Interviewer: The starting design is a 78-residue helical minibinder: QNEERRALQNPFIIMTSLIPVYARQNAGQPEIIKALRKAANEERGEFNSLKKMFADDPAFLKEMEAKFKELDEIFAAQ

Its target is large ribosomal subunit protein uL10 from Pseudomonadota: MAKSRELKSEMLEDAQQSIKDASSIIYGEYRGLDVESMTQLRKTSRSVGVKLKIYKNTIFKKALAGSKFESLNERLDGPLVYGISSDAVAPAKLLVDFSKENEGLVVKGGALDGSILDLNSVKALAAIPPRNELIGKLLGVANGPIQGFVRTLNEVPSRLVRVLSAIRDQK

Co-folded model of the target and the binder:
Amino acid sequence: MAKSRELKSEMLEDAQQSIKDASSIIYGEYRGLDVESMTQLRKTSRSVGVKLKIYKNTIFKKALAGSKFESLNERLDGPLVYGISSDAVAPAKLLVDFSKENEGLVVKGGALDGSILDLNSVKALAAIPPRNELIGKLLGVANGPIQGFVRTLNEVPSRLVRVLSAIRDQK
Amino acid sequence: QNEERRALQNPFIIMTSLIPVYARQNAGQPEIIKALRKAANEERGEFNSLKKMFADDPAFLKEMEAKFKELDEIFAAQ
Repeated sequence: MAKSRELKSEMLEDAQQSIKDASSIIYGEYRGLDVESMTQLRKTSRSVGVKLKIYKNTIFKKALAGSKFESLNERLDGPLVYGISSDAVAPAKLLVDFSKENEGLVVKGGALDGSILDLNSVKALAAIPPRNELIGKLLGVANGPIQGFVRTLNEVPSRLVRVLSAIRDQK
Repeated sequence: QNEERRALQNPFIIMTSLIPVYARQNAGQPEIIKALRKAANEERGEFNSLKKMFADDPAFLKEMEAKFKELDEIFAAQ
């Protein structure tokens, strides 16, 4: 009795600490992974600085309450693995890249700085260059917008600009 | 139609969430902050030009307005 309650309290504190300094949280279904694949995912997560965690949904939902990621609460269903990091891109890149080689991992969604990301947004985030490379591009381009890079990875903005320009010209 | 609207919304959500993360992580670095402020201003301009297309999604509009207000506060503190 006392040990079970102490263990739940320790898991809640661990989840709260993981969320406290996080910039992004990405999650997926992992039941299709065998032990060997999960071990490899954990090994890779350590090399890229991503906390890879499995929590009971009830515990993780309690940890999310009152945090900037609280809105994730309504998206969590079934057994999930969480990639958590202060790096905005690393969890998305880890889980998306791993899921391409391992059908047993199904990325479902996430959040970035408290904003909910659907699967397409997670995939777009995974394609952004690492933070140091992106900062280097900002300094090297001086006045270049980084929004063009994100929109290049998503074809809709370029197509939309052409359509809106055509409409504006017609009046 | 809903899929195309959501595809247009996603880059705004990503950019307005990514810029404040990098601004906080690079506080005190004026050249990076200048580049991030410029990106935020361009994102705001793009959002304002497309805003009417999202008139039937007030939750998204409210989220974006809050994000741009947060960005103004972050850059004012620099």

How does the binder sit?

Designer: Helix 1 lies against target Leu112, Asp113, Ser115 and Ser121, helix 2 meets hydrophobic target residues including Ile135 and Leu139, and helix 3 adds polar contacts. Every structure and binding outcome here is a computer prediction, not a measurement.

Interviewer: In helix 2, take arginine in place of Ile33, which has no stable contact, and glutamate in place of Lys38, which touches target Asn143. Positive, negative or null for predicted affinity?

Designer: Negative, most likely. The binder shifts, Arg33 finds no partner, and Glu38 only grazes target Ile146. Losing the lysine's packing may contribute.

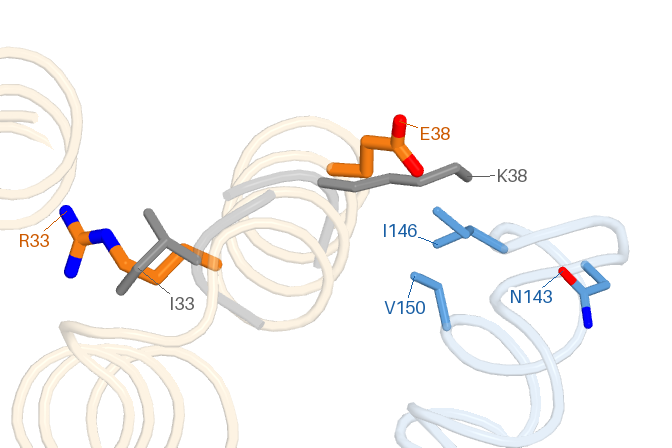
Glutamate at 38 and arginine at 33 with target Asn143 and Ile146; old side chains are gray, new ones orange and target residues blue. Throughout, dashed lines are the polar contacts of just the one model drawn; some don't hold up in repeat predictions, and the text doesn't count them.

Interviewer: Next come histidine in place of Asn10, tyrosine for Pro11, isoleucine for Ala35 and leucine for Glu43. Asn10 hydrogen-bonds to target Asp118 and Ser121, and Ala35 meets target Leu138. How's binding affected?

Designer: Negatively, the model predicts. In a shifted pose, Ile35 adds target Leu139, but His10 keeps only the serine hydrogen bond. The missing aspartate bond may outweigh the added packing.

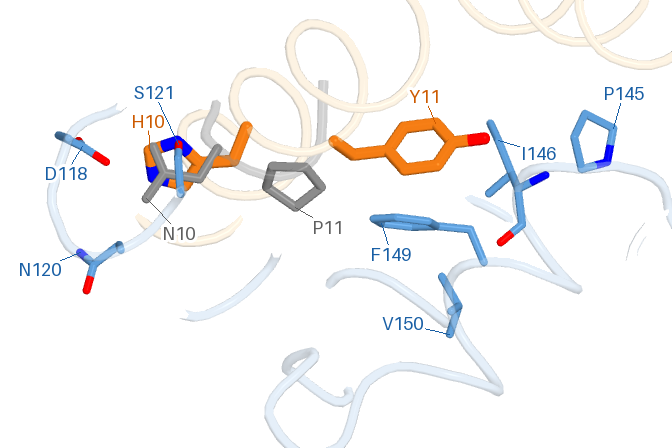
Histidine at 10 and tyrosine at 11, with target Asp118, Ser121 and Val150.

Interviewer: With tryptophan in place of the unengaged Glu4 and glutamine for Val21, which rests against target Ser23 and Asp113, is binding tighter or looser?

Designer: Far looser, by prediction. No reliable pose emerges, so I can only suspect that position 21 needs a compact nonpolar group.

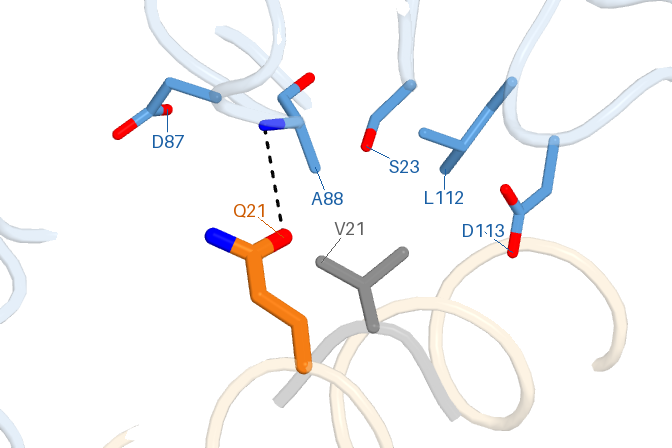
Glutamine at 21, with target Ser23 and Asp113.

Interviewer: Rate aspartate in place of Glu4 plus phenylalanine for Tyr22, which lies against target Arg131 and Leu134.

Designer: Negative for predicted affinity. The binder moves, and neither new residue holds a contact. Tyrosine's hydroxyl may help seat the ring near the arginine.

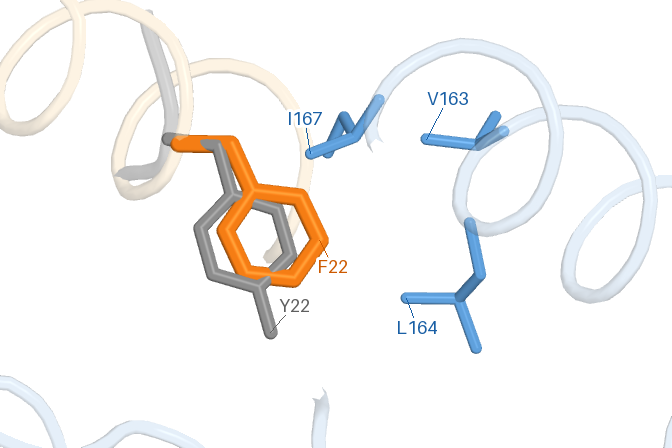
Phenylalanine at 22, with target Val163, Leu164 and Ile167 and the old binder overlaid on the new pose.

Interviewer: How's binding affected by leucine in place of Ile13, which skims the target strand around Ile116, and histidine for Val21?

Designer: Very negatively, in the model, with no dependable pose. Both Val21 replacements fit a preference for valine there, though neither comes alone.

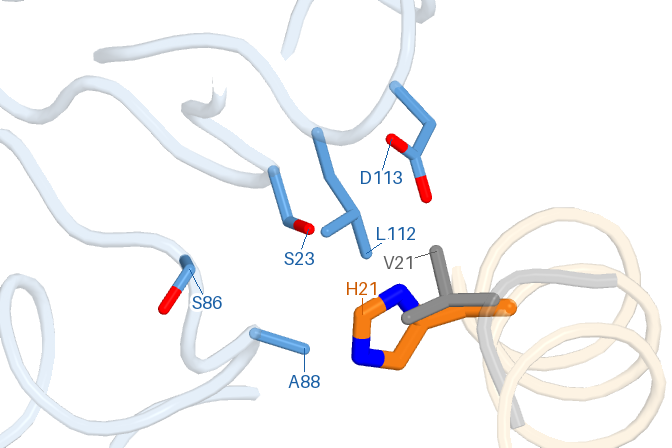
Histidine at 21, with target Ser23, Leu112 and Asp113.

Interviewer: Take methionine in place of Leu8, which brushes target Val156 and Leu160, and phenylalanine for Leu18, which contacts target Leu112. Tighter or looser?

Designer: Much looser, as computed. Met8 is unengaged, and Phe18 meets target Ala88 and Leu160 instead. Its bulky ring may drive the accompanying change of pose.

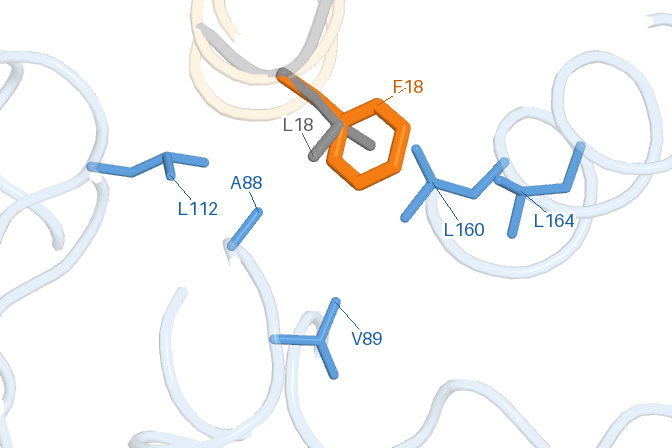
Phenylalanine at 18, with target Ala88, Leu112 and Leu160 and the old binder overlaid on the new pose.

Interviewer: Rate aspartate in place of Pro20 and leucine for Glu42. The originals lightly touch target Asp113 and Asn143, respectively.

Designer: Negative is the prediction. Leu42 reaches target Val150, but Asp20 sits against target Asp113, and Ser17 loses its bond to target Ser115. Repulsion between the aspartates is a plausible cause.

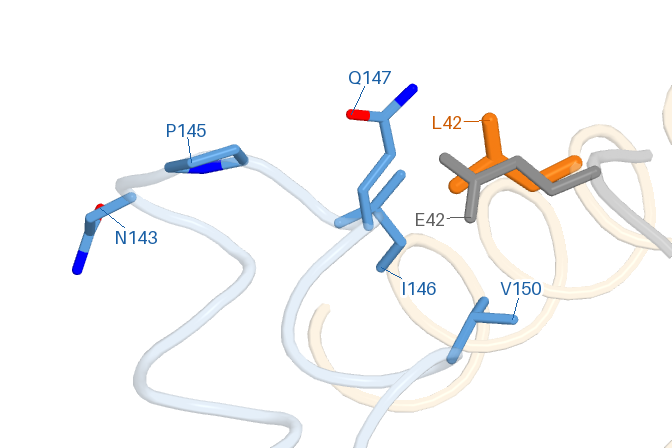
Leucine at 42, with target Asn143 and Val150.

Interviewer: How does binding respond to serine in place of Asn26 and lysine for Glu46? Asn26 grazes target Arg131 and Ile135, and Glu46 grazes target Val161.

Designer: Positively, by prediction, so this becomes the working design. The binder resettles, with Ser26 hydrogen-bonding to target Arg131 and Lys46 against target Asn154. Either contact could explain the gain.

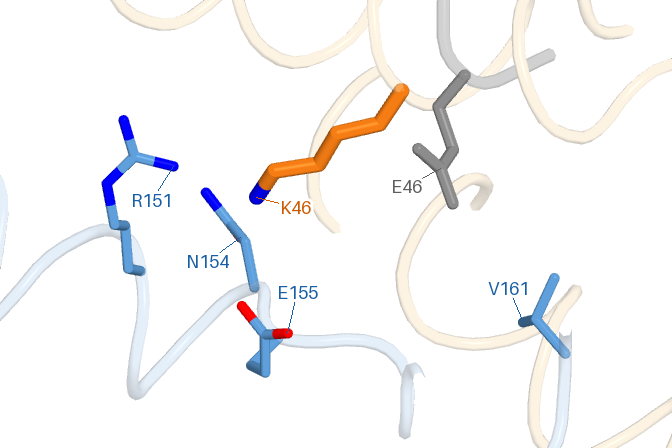
Lysine at 46, with target Asn154 and Val161.

Interviewer: Consider isoleucine in place of Lys52, which just reaches target Arg168, and valine for Ala55, an unengaged loop residue. Tighter or looser than the working design?

Designer: Neither; predicted affinity is about the same, probably because neither new residue engages the target. The working design stays.

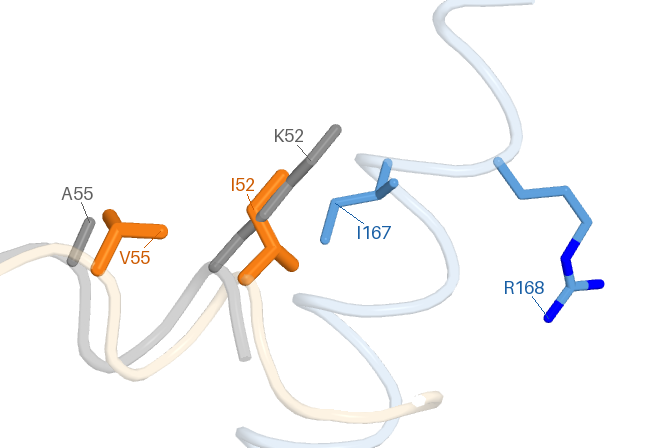
Isoleucine at 52 and valine at 55, with target Ile167 and Arg168.

Interviewer: Rate serine in place of Gln1, arginine for Leu8, leucine for Pro20 and glutamine for Lys46. Leu8 currently contacts target Val156 and Val161, and Lys46 target Asn154.

Designer: Positive for computed affinity, and all four carry forward. The pose shifts, Leu20 skims target Asp113, and the other three hold no contact, so contacts don't explain it. Removing a proline may steady helix 1.

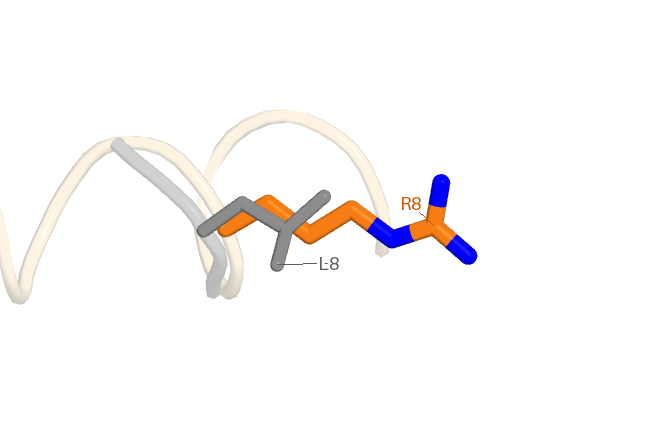
Arginine at 8, with the old binder overlaid on the new pose and no target residue close enough to draw.

Interviewer: How's binding affected by alanine in place of Pro11, now against target Pro157, and asparagine for Ser17, against target Leu112?

Designer: Positively, in the model, and both join the working design. Ala11 makes lighter contact, while Asn17 keeps target Leu112, adds target Asp113 and hydrogen-bonds to target Ser115, which binder Lys67 releases. Asparagine's longer reach may suit this site.

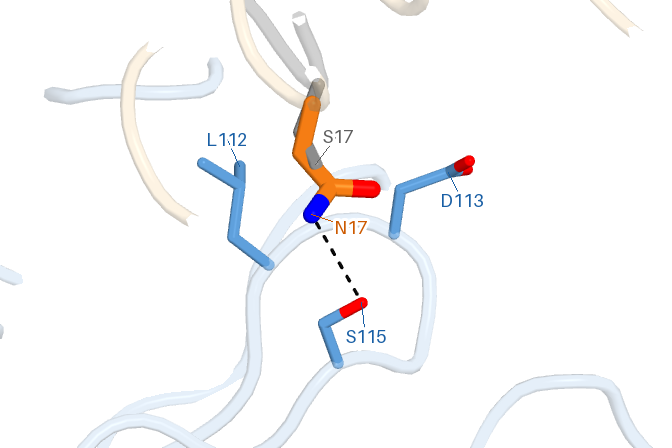
Asparagine at 17, with target Leu112, Asp113 and Ser115.

Interviewer: Now proline in place of Asn2, glutamine for Arg5, threonine for Ile13 and glycine for Glu42. Only Glu42 has a firm contact, with target Val150. Tighter or looser?

Designer: Neither; modelled affinity roughly matches the working design, which stays. Thr13 still skims the target strand, and Gly42 gives up its contact, suggesting that contact is dispensable.

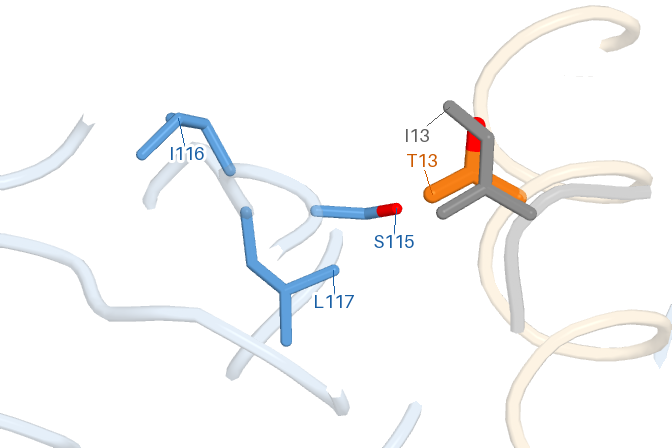
Threonine at 13, with target Ser115, Ile116 and Leu117.

Interviewer: Rate arginine in place of Asn10, glutamine for Asn17, serine for Glu31 and tryptophan for Ile32. Both asparagines hydrogen-bond to the target, and Ile32 rests on target Ile135 and Leu139.

Designer: Strongly negative, by prediction. Arg10 forms a salt bridge with target Asp118, Gln17 keeps its hydrogen bond, and Trp32 meets target Arg131, Asn132 and Ile135. But the binder moves, and Val21 leaves target Ser23. The larger side chains may spoil the overall fit.

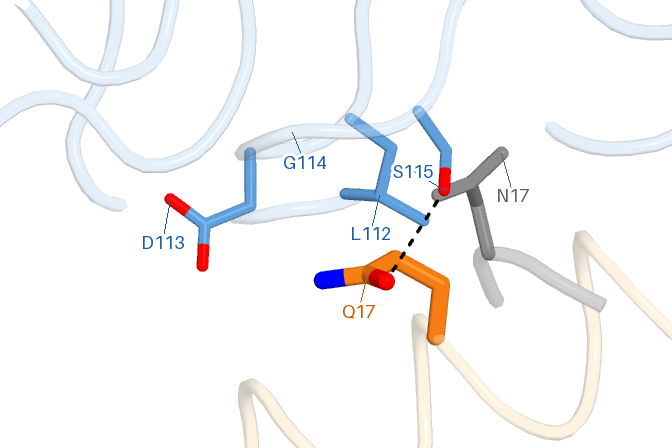
Glutamine at 17, with target Leu112, Asp113 and Ser115.

Interviewer: What happens to binding with glutamine in place of Ser1, aspartate for Asn17, leucine for Tyr22 and lysine for Arg24? Tyr22 contacts target Arg131, while Asn17 and Arg24 engage target Asp113.

Designer: It is predicted to suffer greatly. Leu22 and Lys24 keep those contacts, but Asp17 puts negative charge beside target Asp113, which loses its salt bridge to binder Lys67. Ser26 also loses its hydrogen bond. Repulsion probably contributes.

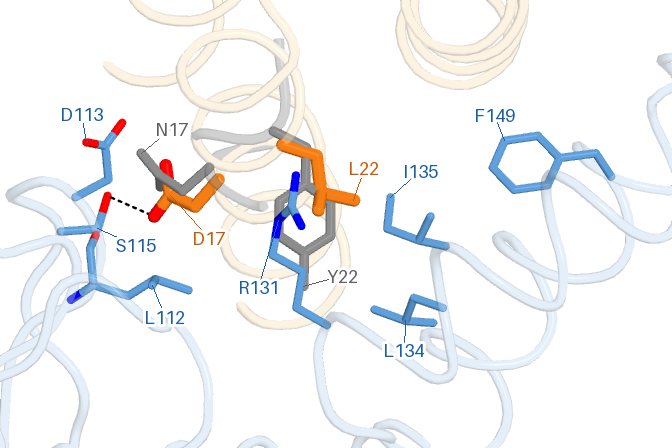
Aspartate at 17 and leucine at 22, with target Asp113 and Arg131.

Interviewer: Take methionine in place of Glu3, serine for Ile14, and tyrosines for Asn17 and Glu63. Glu3 touches target Arg168, Ile14 touches target Ser121, and the other two bond to target Ser115. Tighter or looser?

Designer: Far looser, as computed, with no trustworthy pose to inspect. Two tyrosines might crowd their shared site, while serine removes hydrophobic bulk.

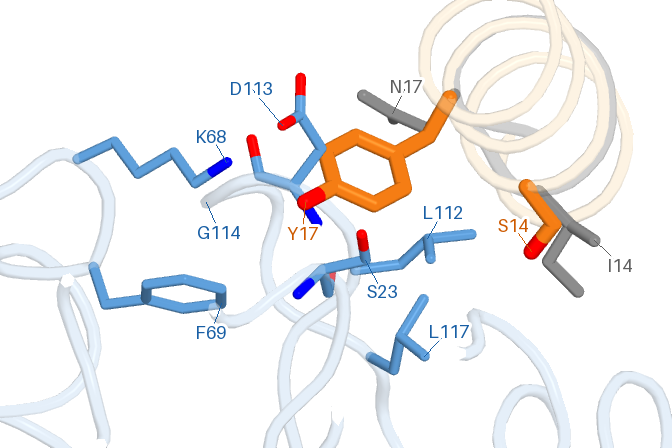
Serine at 14 and tyrosine at 17, overlaid on the earlier design's pose, with target Leu112, Asp113 and Leu117.

Interviewer: Rate valine in place of Ile13, methionine for Ile14, phenylalanine for Met15 and aspartate for Glu31. Ile14 meets target Ser121 and Met15 target Pro157; the others make glancing contacts.

Designer: Negative, the model suggests. Met14 and Phe15 touch more of the target, and Asp31 reaches target Ile146. However, Asn10 loses its bond to target Ser121, and Lys67 its bonds to target Asp113. Extra packing apparently fails to compensate.

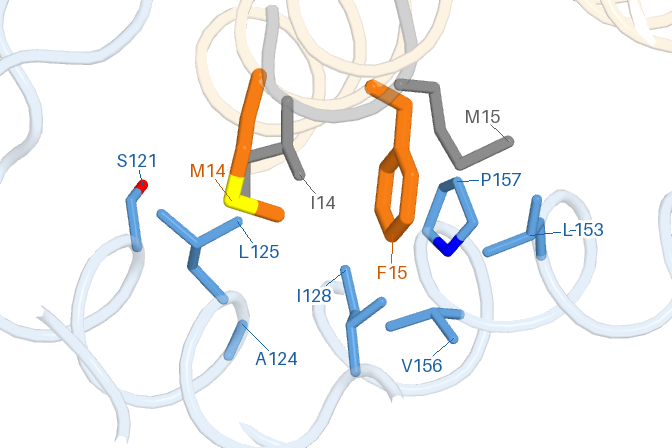
Methionine at 14 and phenylalanine at 15, with target Ser121, Leu125 and Pro157.

Interviewer: Which design comes out best?

Designer: The one carrying Ser1, Arg8, Ala11, Asn17, Leu20, Ser26 and Gln46, predicted to bind far better than the start, with a confidently modelled interface: SNEERRARQNAFIIMTNLILVYARQSAGQPEIIKALRKAANEERGQFNSLKKMFADDPAFLKEMEAKFKELDEIFAAQ

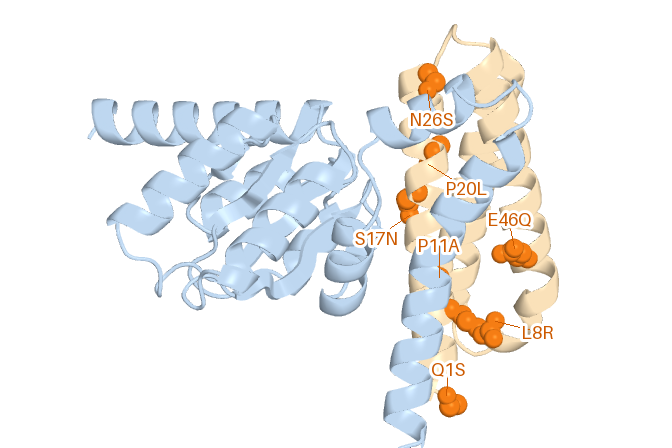
The final complex, with the target pale blue, the binder pale orange and side chains changed from the start as orange spheres.

Interviewer: What does this target want from a binder?

Designer: The predictions favor a polar network: neutral Asn17 and acidic Glu63 bonding to target Ser115, positive Arg24 and Lys67 pairing with target Asp113, Asn10 bridging target Asp118 and Ser121, and Tyr22, Gln25 and Ser26 around target Arg131. Aliphatic side chains at binder positions 14, 18, 21 and 32 supply packing.

Because the mutations come in groups, individual roles remain inferences. Still, the predictions argue against acids at binder positions 17 and 20, larger polar residues at 21, and added bulk that gains contacts while disturbing the network.